# Mutating an antibody against an SRPBCC family protein

The binder covers a patch of strands and loops, edged by a helix, on a bacterial SRPBCC family protein. Every structure and outcome here is computed, so the effects are plausible predictions that no experiment has checked.

Target sequence: MNSKTLACVVSAPKEKVFRYLSNIENLPKWATEFCHELKVVDGKYKVLTCPAAGNMEVFFRIQADEKTGVIDMLAGPTEDQMAVFPTRVVELPGGSSAFIFTMFQPPGLPDEQFQAQYESLKKEFENLEREFGQK

Starting antibody Fv: VH: EVKLVESGPELKKPGETVKISCKASGFFGMFDLMNWVKQAPGKGLKWMGWISTYLRTPTYADDFKGRFAFSLETSASTAYLQINNLKNEDTATYFCARTLQTVTREAYWGQGTTLTVSS VL: DIVMTQAPATLSVTPGDRVSLSCRASQSIDNSLYWYQQKSHESPRLLLKYASQRASGIPSRFSGSGSGSDFTLTINSVEPEDVGMYYCQNGNGSSLTFGGGTKLEIK

This is the structural model for those sequences.
Amino acid sequence: MNSKTLACVVSAPKEKVFRYLSNIENLPKWATEFCHELKVVDGKYKVLTCPAAGNMEVFFRIQADEKTGVIDMLAGPTEDQMAVFPTRVVELPGGSSAFIFTMFQPPGLPDEQFQAQYESLKKEFENLEREFGQK
Amino acid sequence: EVKLVESGPELKKPGETVKISCKASGFFGMFDLMNWVKQAPGKGLKWMGWISTYLRTPTYADDFKGRFAFSLETSASTAYLQINNLKNEDTATYFCARTLQTVTREAYWGQGTTLTVSS
Amino acid sequence: DIVMTQAPATLSVTPGDRVSLSCRASQSIDNSLYWYQQKSHESPRLLLKYASQRASGIPSRFSGSGSGSDFTLTINSVEPEDVGMYYCQNGNGSSLTFGGGTKLEIK
Repeated sequence: MNSKTLACVVSAPKEKVFRYLSNIENLPKWATEFCHELKVVDGKYKVLTCPAAGNMEVFFRIQADEKTGVIDMLAGPTEDQMAVFPTRVVELPGGSSAFIFTMFQPPGLPDEQFQAQYESLKKEFENLEREFGQK
Repeated sequence: EVKLVESGPELKKPGETVKISCKASGFFGMFDLMNWVKQAPGKGLKWMGWISTYLRTPTYADDFKGRFAFSLETSASTAYLQINNLKNEDTATYFCARTLQTVTREAYWGQGTTLTVSS
Repeated sequence: DIVMTQAPATLSVTPGDRVSLSCRASQSIDNSLYWYQQKSHESPRLLLKYASQRASGIPSRFSGSGSGSDFTLTINSVEPEDVGMYYCQNGNGSSLTFGGGTKLEIK
């Protein structure tokens, strides 16, 4: 199973970056290649994905631990069948932070499509750099 | 666009097993669901369940827990419905359909596979 | 599983009539309701998604309303080609059950 990890460094303290990313209401502001619309159905969050992400309606949940900076992003067709996208916010010197995101290539997904997903994540990271200021 | 082509008609006896295929014209997306729908002769549509193409986890409607199994061959863009220990009431047309629950734009249906189970 | 109840079972109409088909869910499904048409010997065809949004290529004479548990499909002016079965389907949760169907026929 192949994986790709992307990280960006932003000019903001860990607490600020962690609060922004762990707040699901901010997902449409930065995850613009994935999240076309965020909606609530029966108290549960759903994402209507962009055309590039398949025009799907998926459940989306965040499991975050501020002590470690871990933000697990869960998405799937049902509440019981979710893929985990592991992320972490770490503190850096000088009041900066890093956001780290690892993606995994599903069995049977062509290499070209996995690379395209990685390129989409790069674009989304540009949104985060603009939000907080790039270092 | 997805085009779904199902395997040909099946004639079986009670107690046998059948495996119906549904081939998509492209590859499966990360969050795609392949649905299976039963229609007995002269009857309405009955949702059997779905399988997630990424997680490969099936979900079965209550009436289809047991003798029914969904599977995937993602390298061939093919979904399978297997019915074990066939019964006369399994006589029906079986449709595959790409993601009915999450479709915000289009739905794609196979042409249906006719299964006849008789002694 | 959520039970979907359709009424009437059969609807006999004259071309040009305005008709309404009822679908009721056993519990709230918000607007996650889908309407299908199935003509004889064909696969089902999606008419409406999210209760009221027409699918691609669906004529404007088809419209939908409702939310929660009570839904209506309206055909504003029935045409002979509209003969067939009409099904509603729950799209909410992990149980995508269909209603029993309404047969539309021409007098």

H: and L: mark the antibody's heavy and light chains, each numbered sequentially; unprefixed residues belong to the target. Each trial is compared with the parent sequence, the best design up to that point.

## Trial 1

Which way does H:p.Met30Val shift affinity for the target?

Downward; predicted affinity drops. In CDR-H1, H:Met30 rests against Phe85 and Pro106. The variant cannot be placed reliably, but short, branched valine may lack methionine's reach. The parent sequence stays.

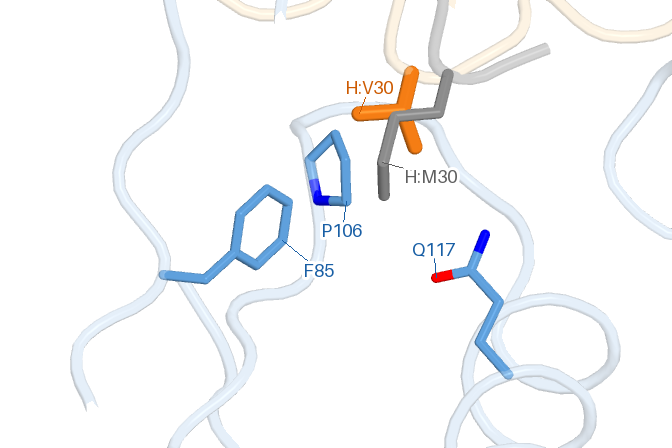
H:p.Met30Val near Phe85, Pro106 and Gln117, with the old side chain gray, the new one orange and target residues blue. In every panel, a dashed line is a polar contact in that particular model; the text goes by what most predictions agree on, which may be fewer bonds.

## Trial 2

Is the combination of H:p.Tyr54Pro, H:p.Leu55Gly and H:p.Arg56Glu affinity-enhancing, affinity-reducing or affinity-neutral?

Affinity-reducing, by prediction. In CDR-H2, H:Tyr54 lies against Ala83 and Pro106, H:Leu55 meets Gln81 and Met82, and H:Arg56 grazes Pro107. No dependable pose emerges. Lost bulk, altered backbone flexibility and reversed charge could each contribute.

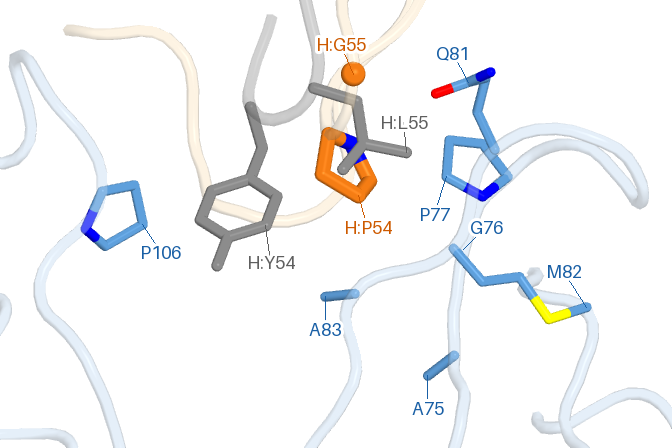
H:p.Tyr54Pro and H:p.Leu55Gly near Gln81, Met82, Ala83 and Pro106.

## Trial 3

What is H:p.Val103Lys likely to do to binding?

Likely enhance it. In CDR-H3, H:Val103 has no lasting target contact. Lysine lies against Leu48 and Asn55, and its backbone hydrogen-bonds to that of Asn55. Its long hydrocarbon stem probably reaches surface that valine misses; no salt bridge appears for it. This variant becomes the parent sequence.

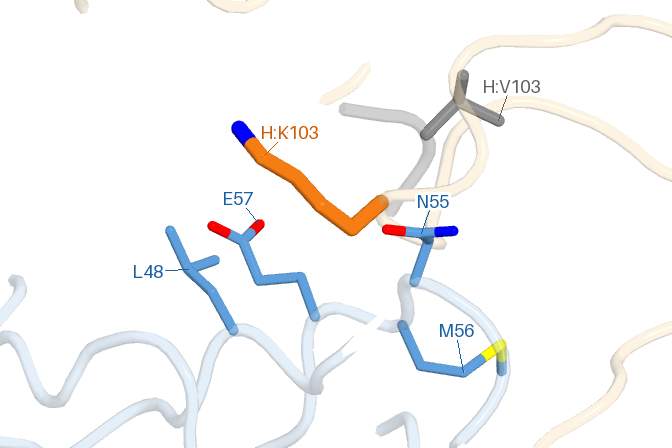
H:p.Val103Lys near Leu48, Asn55, Met56 and Glu57.

## Trial 4

In which direction do H:p.Phe31Thr, H:p.Asp32His and H:p.Leu33Pro move affinity?

Sharply downward, the model predicts. In CDR-H1, H:Phe31 nestles among Met56, Val58, Ala75, Gly76 and Phe85, while H:Asp32 brushes Met56 and H:Leu33 leans on Pro77. The variant's placement is uncertain. Losing the ring and constraining the backbone could both hurt, but their effects cannot be separated.

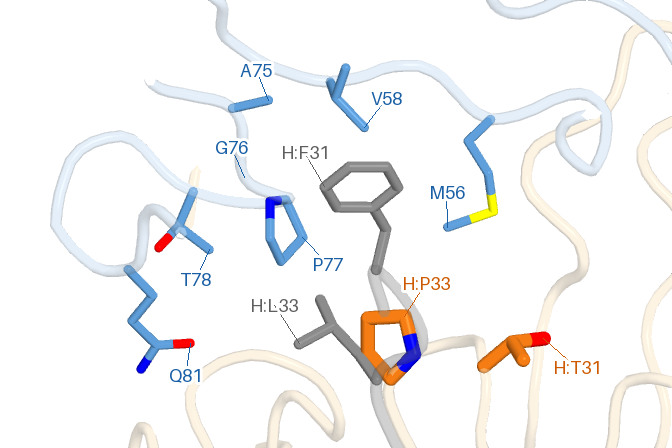
H:p.Phe31Thr and H:p.Leu33Pro, overlaid on the parent's pose near Met56, Val58, Ala75 and Pro77.

## Trial 5

How would you categorise the effect of H:p.Leu33Lys, H:p.Leu55Asn and H:p.Thr57Gln on affinity?

Strongly affinity-reducing in the model. The parent's leucines cover Pro77, Gln81 and Met82, and H:Thr57 touches Gln81 with a hydrogen bond involving the backbone. The variant has no trustworthy pose. Making both leucines polar may sacrifice nonpolar contact, though no one mutation can be blamed.

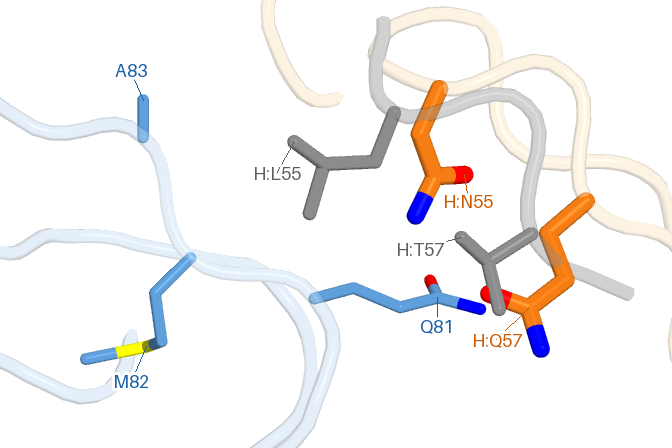
H:p.Leu55Asn and H:p.Thr57Gln near Gln81, Met82 and Ala83.

## Trial 6

What should H:p.Leu33Ile do to binding?

Likely diminish it greatly. H:Leu33 sits against Pro77, and with isoleucine the model cannot settle on a placement. The two are equally sized and similarly hydrophobic, but isoleucine branches nearer the backbone, suggesting that exact shape matters here.

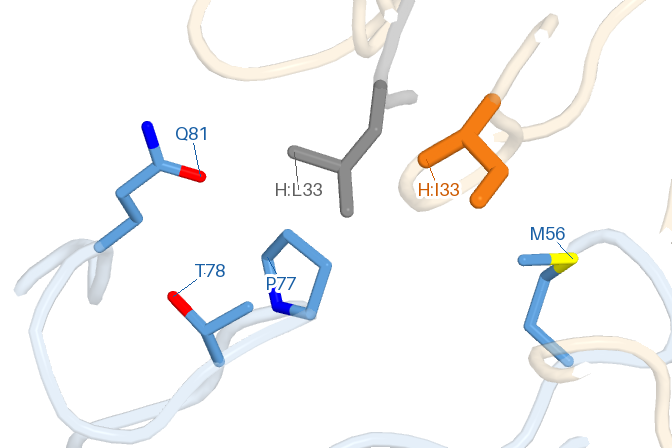
H:p.Leu33Ile near Met56, Pro77, Thr78 and Gln81.

## Trial 7

Which way does affinity go with H:p.Leu55Asn alone?

Steeply downward, by prediction. H:Leu55 lies along Gln81 and Met82, whereas the variant has no reliable pose. A polar amide probably substitutes poorly for leucine against methionine and glutamine's hydrocarbon stem. This mutation from trial 5 is therefore costly even by itself.

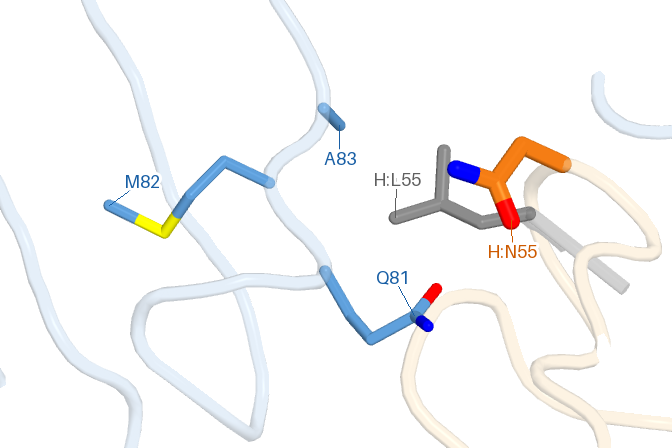
H:p.Leu55Asn near Gln81, Met82 and Ala83.

## Trial 8

Do H:p.Asp32Ser, H:p.Tyr54Leu and H:p.Leu55Tyr enhance affinity, reduce it or leave it unchanged?

They are expected to reduce it greatly. In the parent, H:Asp32 skims Met56, H:Tyr54 spans Ala83, Pro106 and Pro107, and H:Leu55 meets Gln81 and Met82. The new contacts are uncertain. Swapping ring and branched side chain may spoil the fit, although the serine could also contribute.

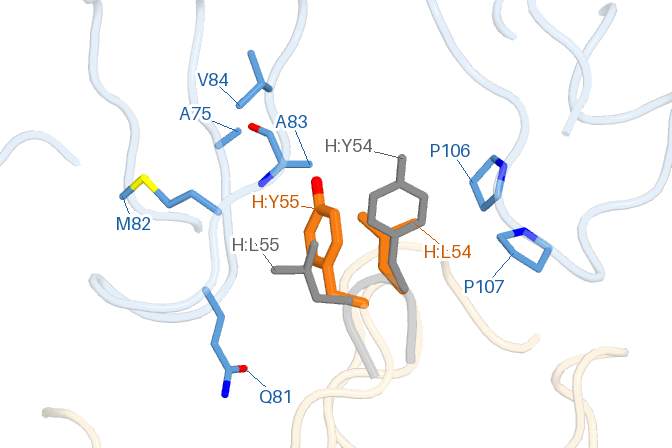
H:p.Tyr54Leu and H:p.Leu55Tyr, overlaid on the parent's pose near Gln81, Met82, Ala83 and Pro106.

## Trial 9

What is H:p.Phe27Asp likely to do to binding?

Likely weaken it severely. In CDR-H1, H:Phe27 covers Leu109, Pro110 and Gln113; aspartate only grazes Pro110. A small, charged group seems ill suited to this largely nonpolar patch.

Elsewhere, H:Arg56 gains contact with Pro107, but H:Met30 leaves Pro106, framework residue H:Thr74 leaves Pro107, and H:Lys103 loses its backbone bond to Asn55.

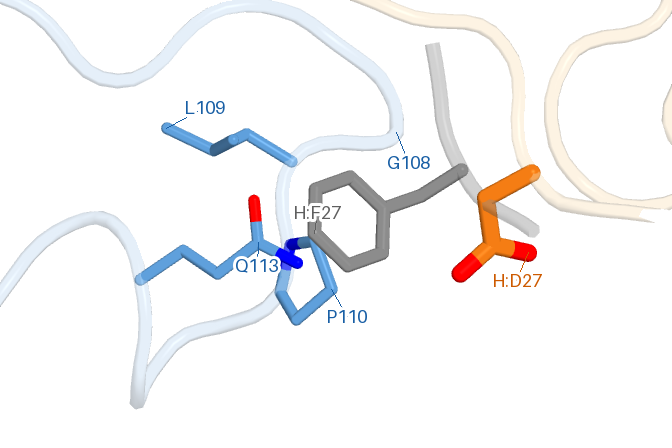
H:p.Phe27Asp near Gly108, Leu109, Pro110 and Gln113.

## Trial 10

In which direction does H:p.Phe31Asp shift affinity?

Far downward, according to the model. H:Phe31 occupies the nonpolar site formed by Met56, Val58, Ala75, Gly76 and Phe85. The variant cannot be positioned dependably. Aspartate would presumably underfill this site and bring a charge with no partner.

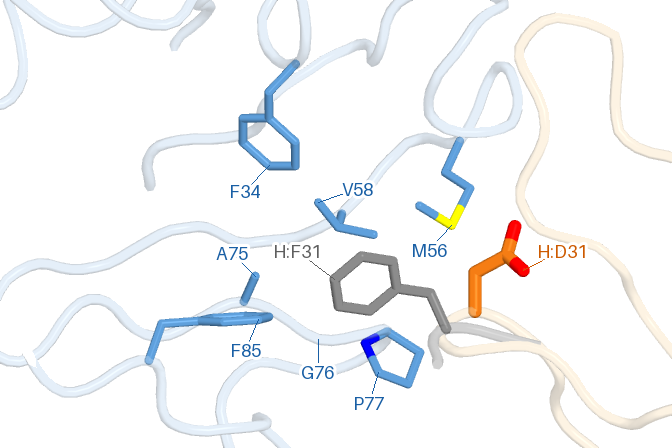
H:p.Phe31Asp near Met56, Val58, Ala75 and Phe85.

## Trial 11

Is H:p.Phe31Tyr affinity-enhancing, affinity-reducing or affinity-neutral?

Predicted to be strongly affinity-reducing. Tyrosine keeps the ring that meets Met56, Val58 and their neighbours, yet yields no convincing pose. Its hydroxyl may lack room or a hydrogen-bond partner, suggesting a site that demands both a close fit and nonpolar character.

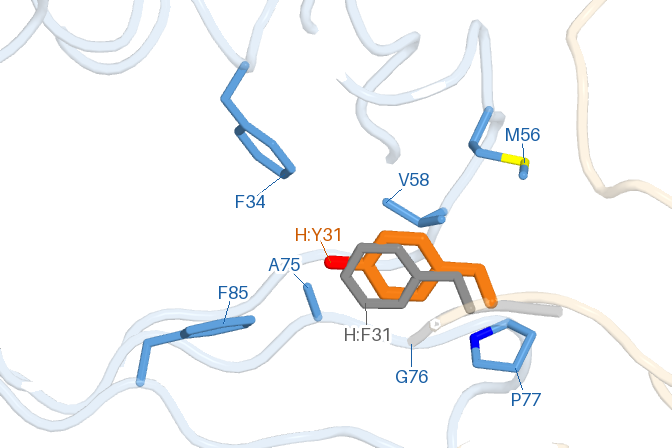
H:p.Phe31Tyr near Met56, Val58, Ala75 and Phe85.

## Trial 12

What are H:p.Phe28Ile, H:p.Phe31Met and H:p.Leu33Phe likely to do to binding?

Likely diminish it greatly. H:Phe28 has no persistent target contact, while H:Phe31 fills its nonpolar site and H:Leu33 meets Pro77. The variant's pose is unresolved. All the replacements are hydrophobic, so that property alone appears insufficient, whichever mutation is responsible.

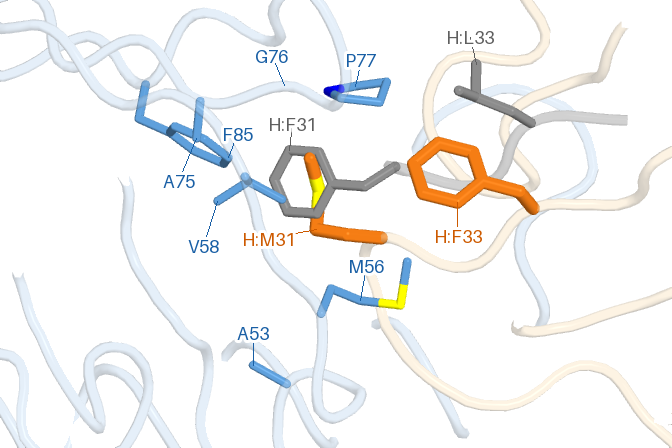
H:p.Phe31Met and H:p.Leu33Phe near Met56, Val58, Pro77 and Phe85.

## Trial 13

Which way do H:p.Leu33Tyr, H:p.Thr57Ile and H:p.Thr104Asn move affinity?

Downward; a large drop is predicted. In the parent, H:Leu33 contacts Pro77, H:Thr57 hydrogen-bonds with Gln81, and H:Thr104 in CDR-H3 brushes Asn55. No reliable placement is found. Tyrosine may fit leucine's space poorly, but the other mutations cloud that inference.

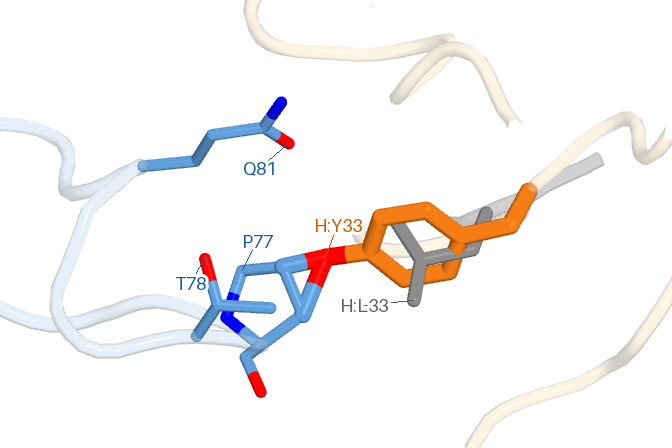
H:p.Leu33Tyr near Pro77, Thr78 and Gln81.

## Trial 14

How would you categorise the effect of H:p.Ser52Asn, L:p.Arg54Ser and L:p.Gly91Ile on affinity?

Affinity-enhancing, by prediction. In CDR-H2, H:Ser52 only skims Gln81, whereas the longer asparagine hydrogen-bonds to it, as suits two amides. Meanwhile, H:Thr57 loses its backbone bond with Gln81.

The light-chain positions, in CDR-L2 and CDR-L3, make no sustained target contact before or after. The new bond may help, but no trial isolates it. All three mutations enter the parent sequence.

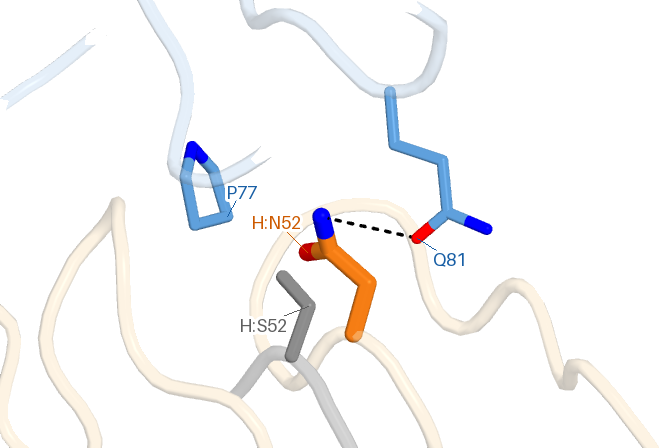
H:p.Ser52Asn near Pro77 and Gln81.

## Trial 15

What should H:p.Phe27Leu, H:p.Arg56Ser and H:p.Thr59Gly do to binding?

Likely weaken it substantially. H:Leu27 keeps Pro110 but misses the ring's contacts with Leu109 and Gln113. H:Gly59 lacks threonine's hydrogen bond to Gln81, and H:Ser56 brushes Pro107 where arginine had no stable contact.

H:Met30 also loses Ala83, Phe85 and Pro106. These losses seem to outweigh a new H:Leu55 contact with Ala83 and a hydrogen bond from H:Thr57 to Gln81, though each mutation's share is unknown.

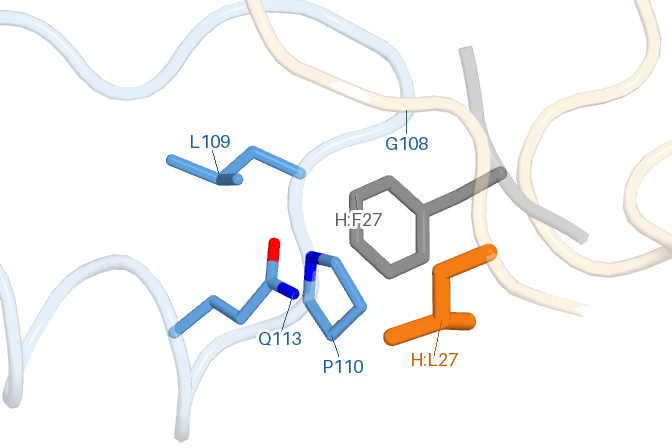
H:p.Phe27Leu near Gly108, Leu109, Pro110 and Gln113.

## Trial 16

In which direction do H:p.Phe31Leu, H:p.Arg56Lys and H:p.Thr102Ser shift affinity?

Sharply downward in the model. H:Leu31 retains Met56, Val58 and Ala75 but misses Gly76 and Pro77, which phenylalanine reaches in this parent. Neither residue at H:56 holds a target contact. H:Ser102 hydrogen-bonds to the backbone of Asn55, where threonine rested against that residue.

H:Met30 also loses Ala83, and H:Thr57 loses Gln81. An underfilled site at H:31 is a plausible but unisolated cause.

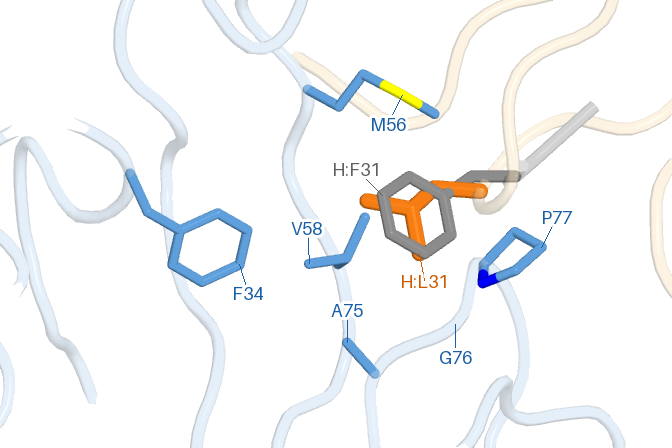
H:p.Phe31Leu near Met56, Val58, Ala75, Gly76 and Pro77.

## The resulting design

The best design comes from trial 14 and carries H:p.Val103Lys, H:p.Ser52Asn, L:p.Arg54Ser and L:p.Gly91Ile. It is predicted to bind far better than the start, with moderate confidence in the modelled interface.

Final sequence: VH: EVKLVESGPELKKPGETVKISCKASGFFGMFDLMNWVKQAPGKGLKWMGWINTYLRTPTYADDFKGRFAFSLETSASTAYLQINNLKNEDTATYFCARTLQTKTREAYWGQGTTLTVSS VL: DIVMTQAPATLSVTPGDRVSLSCRASQSIDNSLYWYQQKSHESPRLLLKYASQSASGIPSRFSGSGSGSDFTLTINSVEPEDVGMYYCQNINGSSLTFGGGTKLEIK

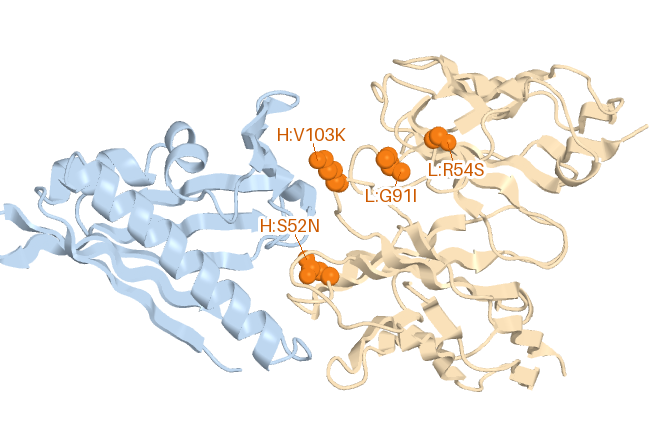
The final complex, with the target pale blue, the binder pale orange and side chains that differ from the start as orange spheres.

## What this target wants

The predictions favor closely fitting, largely nonpolar side chains in CDR-H1 and CDR-H2. Single mutations support H:Phe31 among Met56, Val58 and Ala75; H:Phe27 over Leu109, Pro110 and Gln113; H:Leu33 against Pro77; H:Leu55 along Gln81 and Met82; and a long H:Met30 reaching Phe85 and Pro106. Aromatic H:Trp50 meets Thr78 and H:Tyr54 meets Ala83 and Pro106, though neither is tested alone.

Around these contacts, the predictions favor a long lysine at H:103, reaching Leu48 and bonding to Asn55 backbone to backbone. The final model also has H:Asn52 and H:Thr59 hydrogen-bonding to Gln81, while Glu57 forms a backbone bond with H:Gln101 and a salt bridge with H:Arg105; their individual worth is untested.

The predictions argue against charge at H:27 or H:31, a polar amide at H:55 and a shorter side chain at H:30. Even conservative changes, such as tyrosine at H:31 or isoleucine at H:33, are best avoided.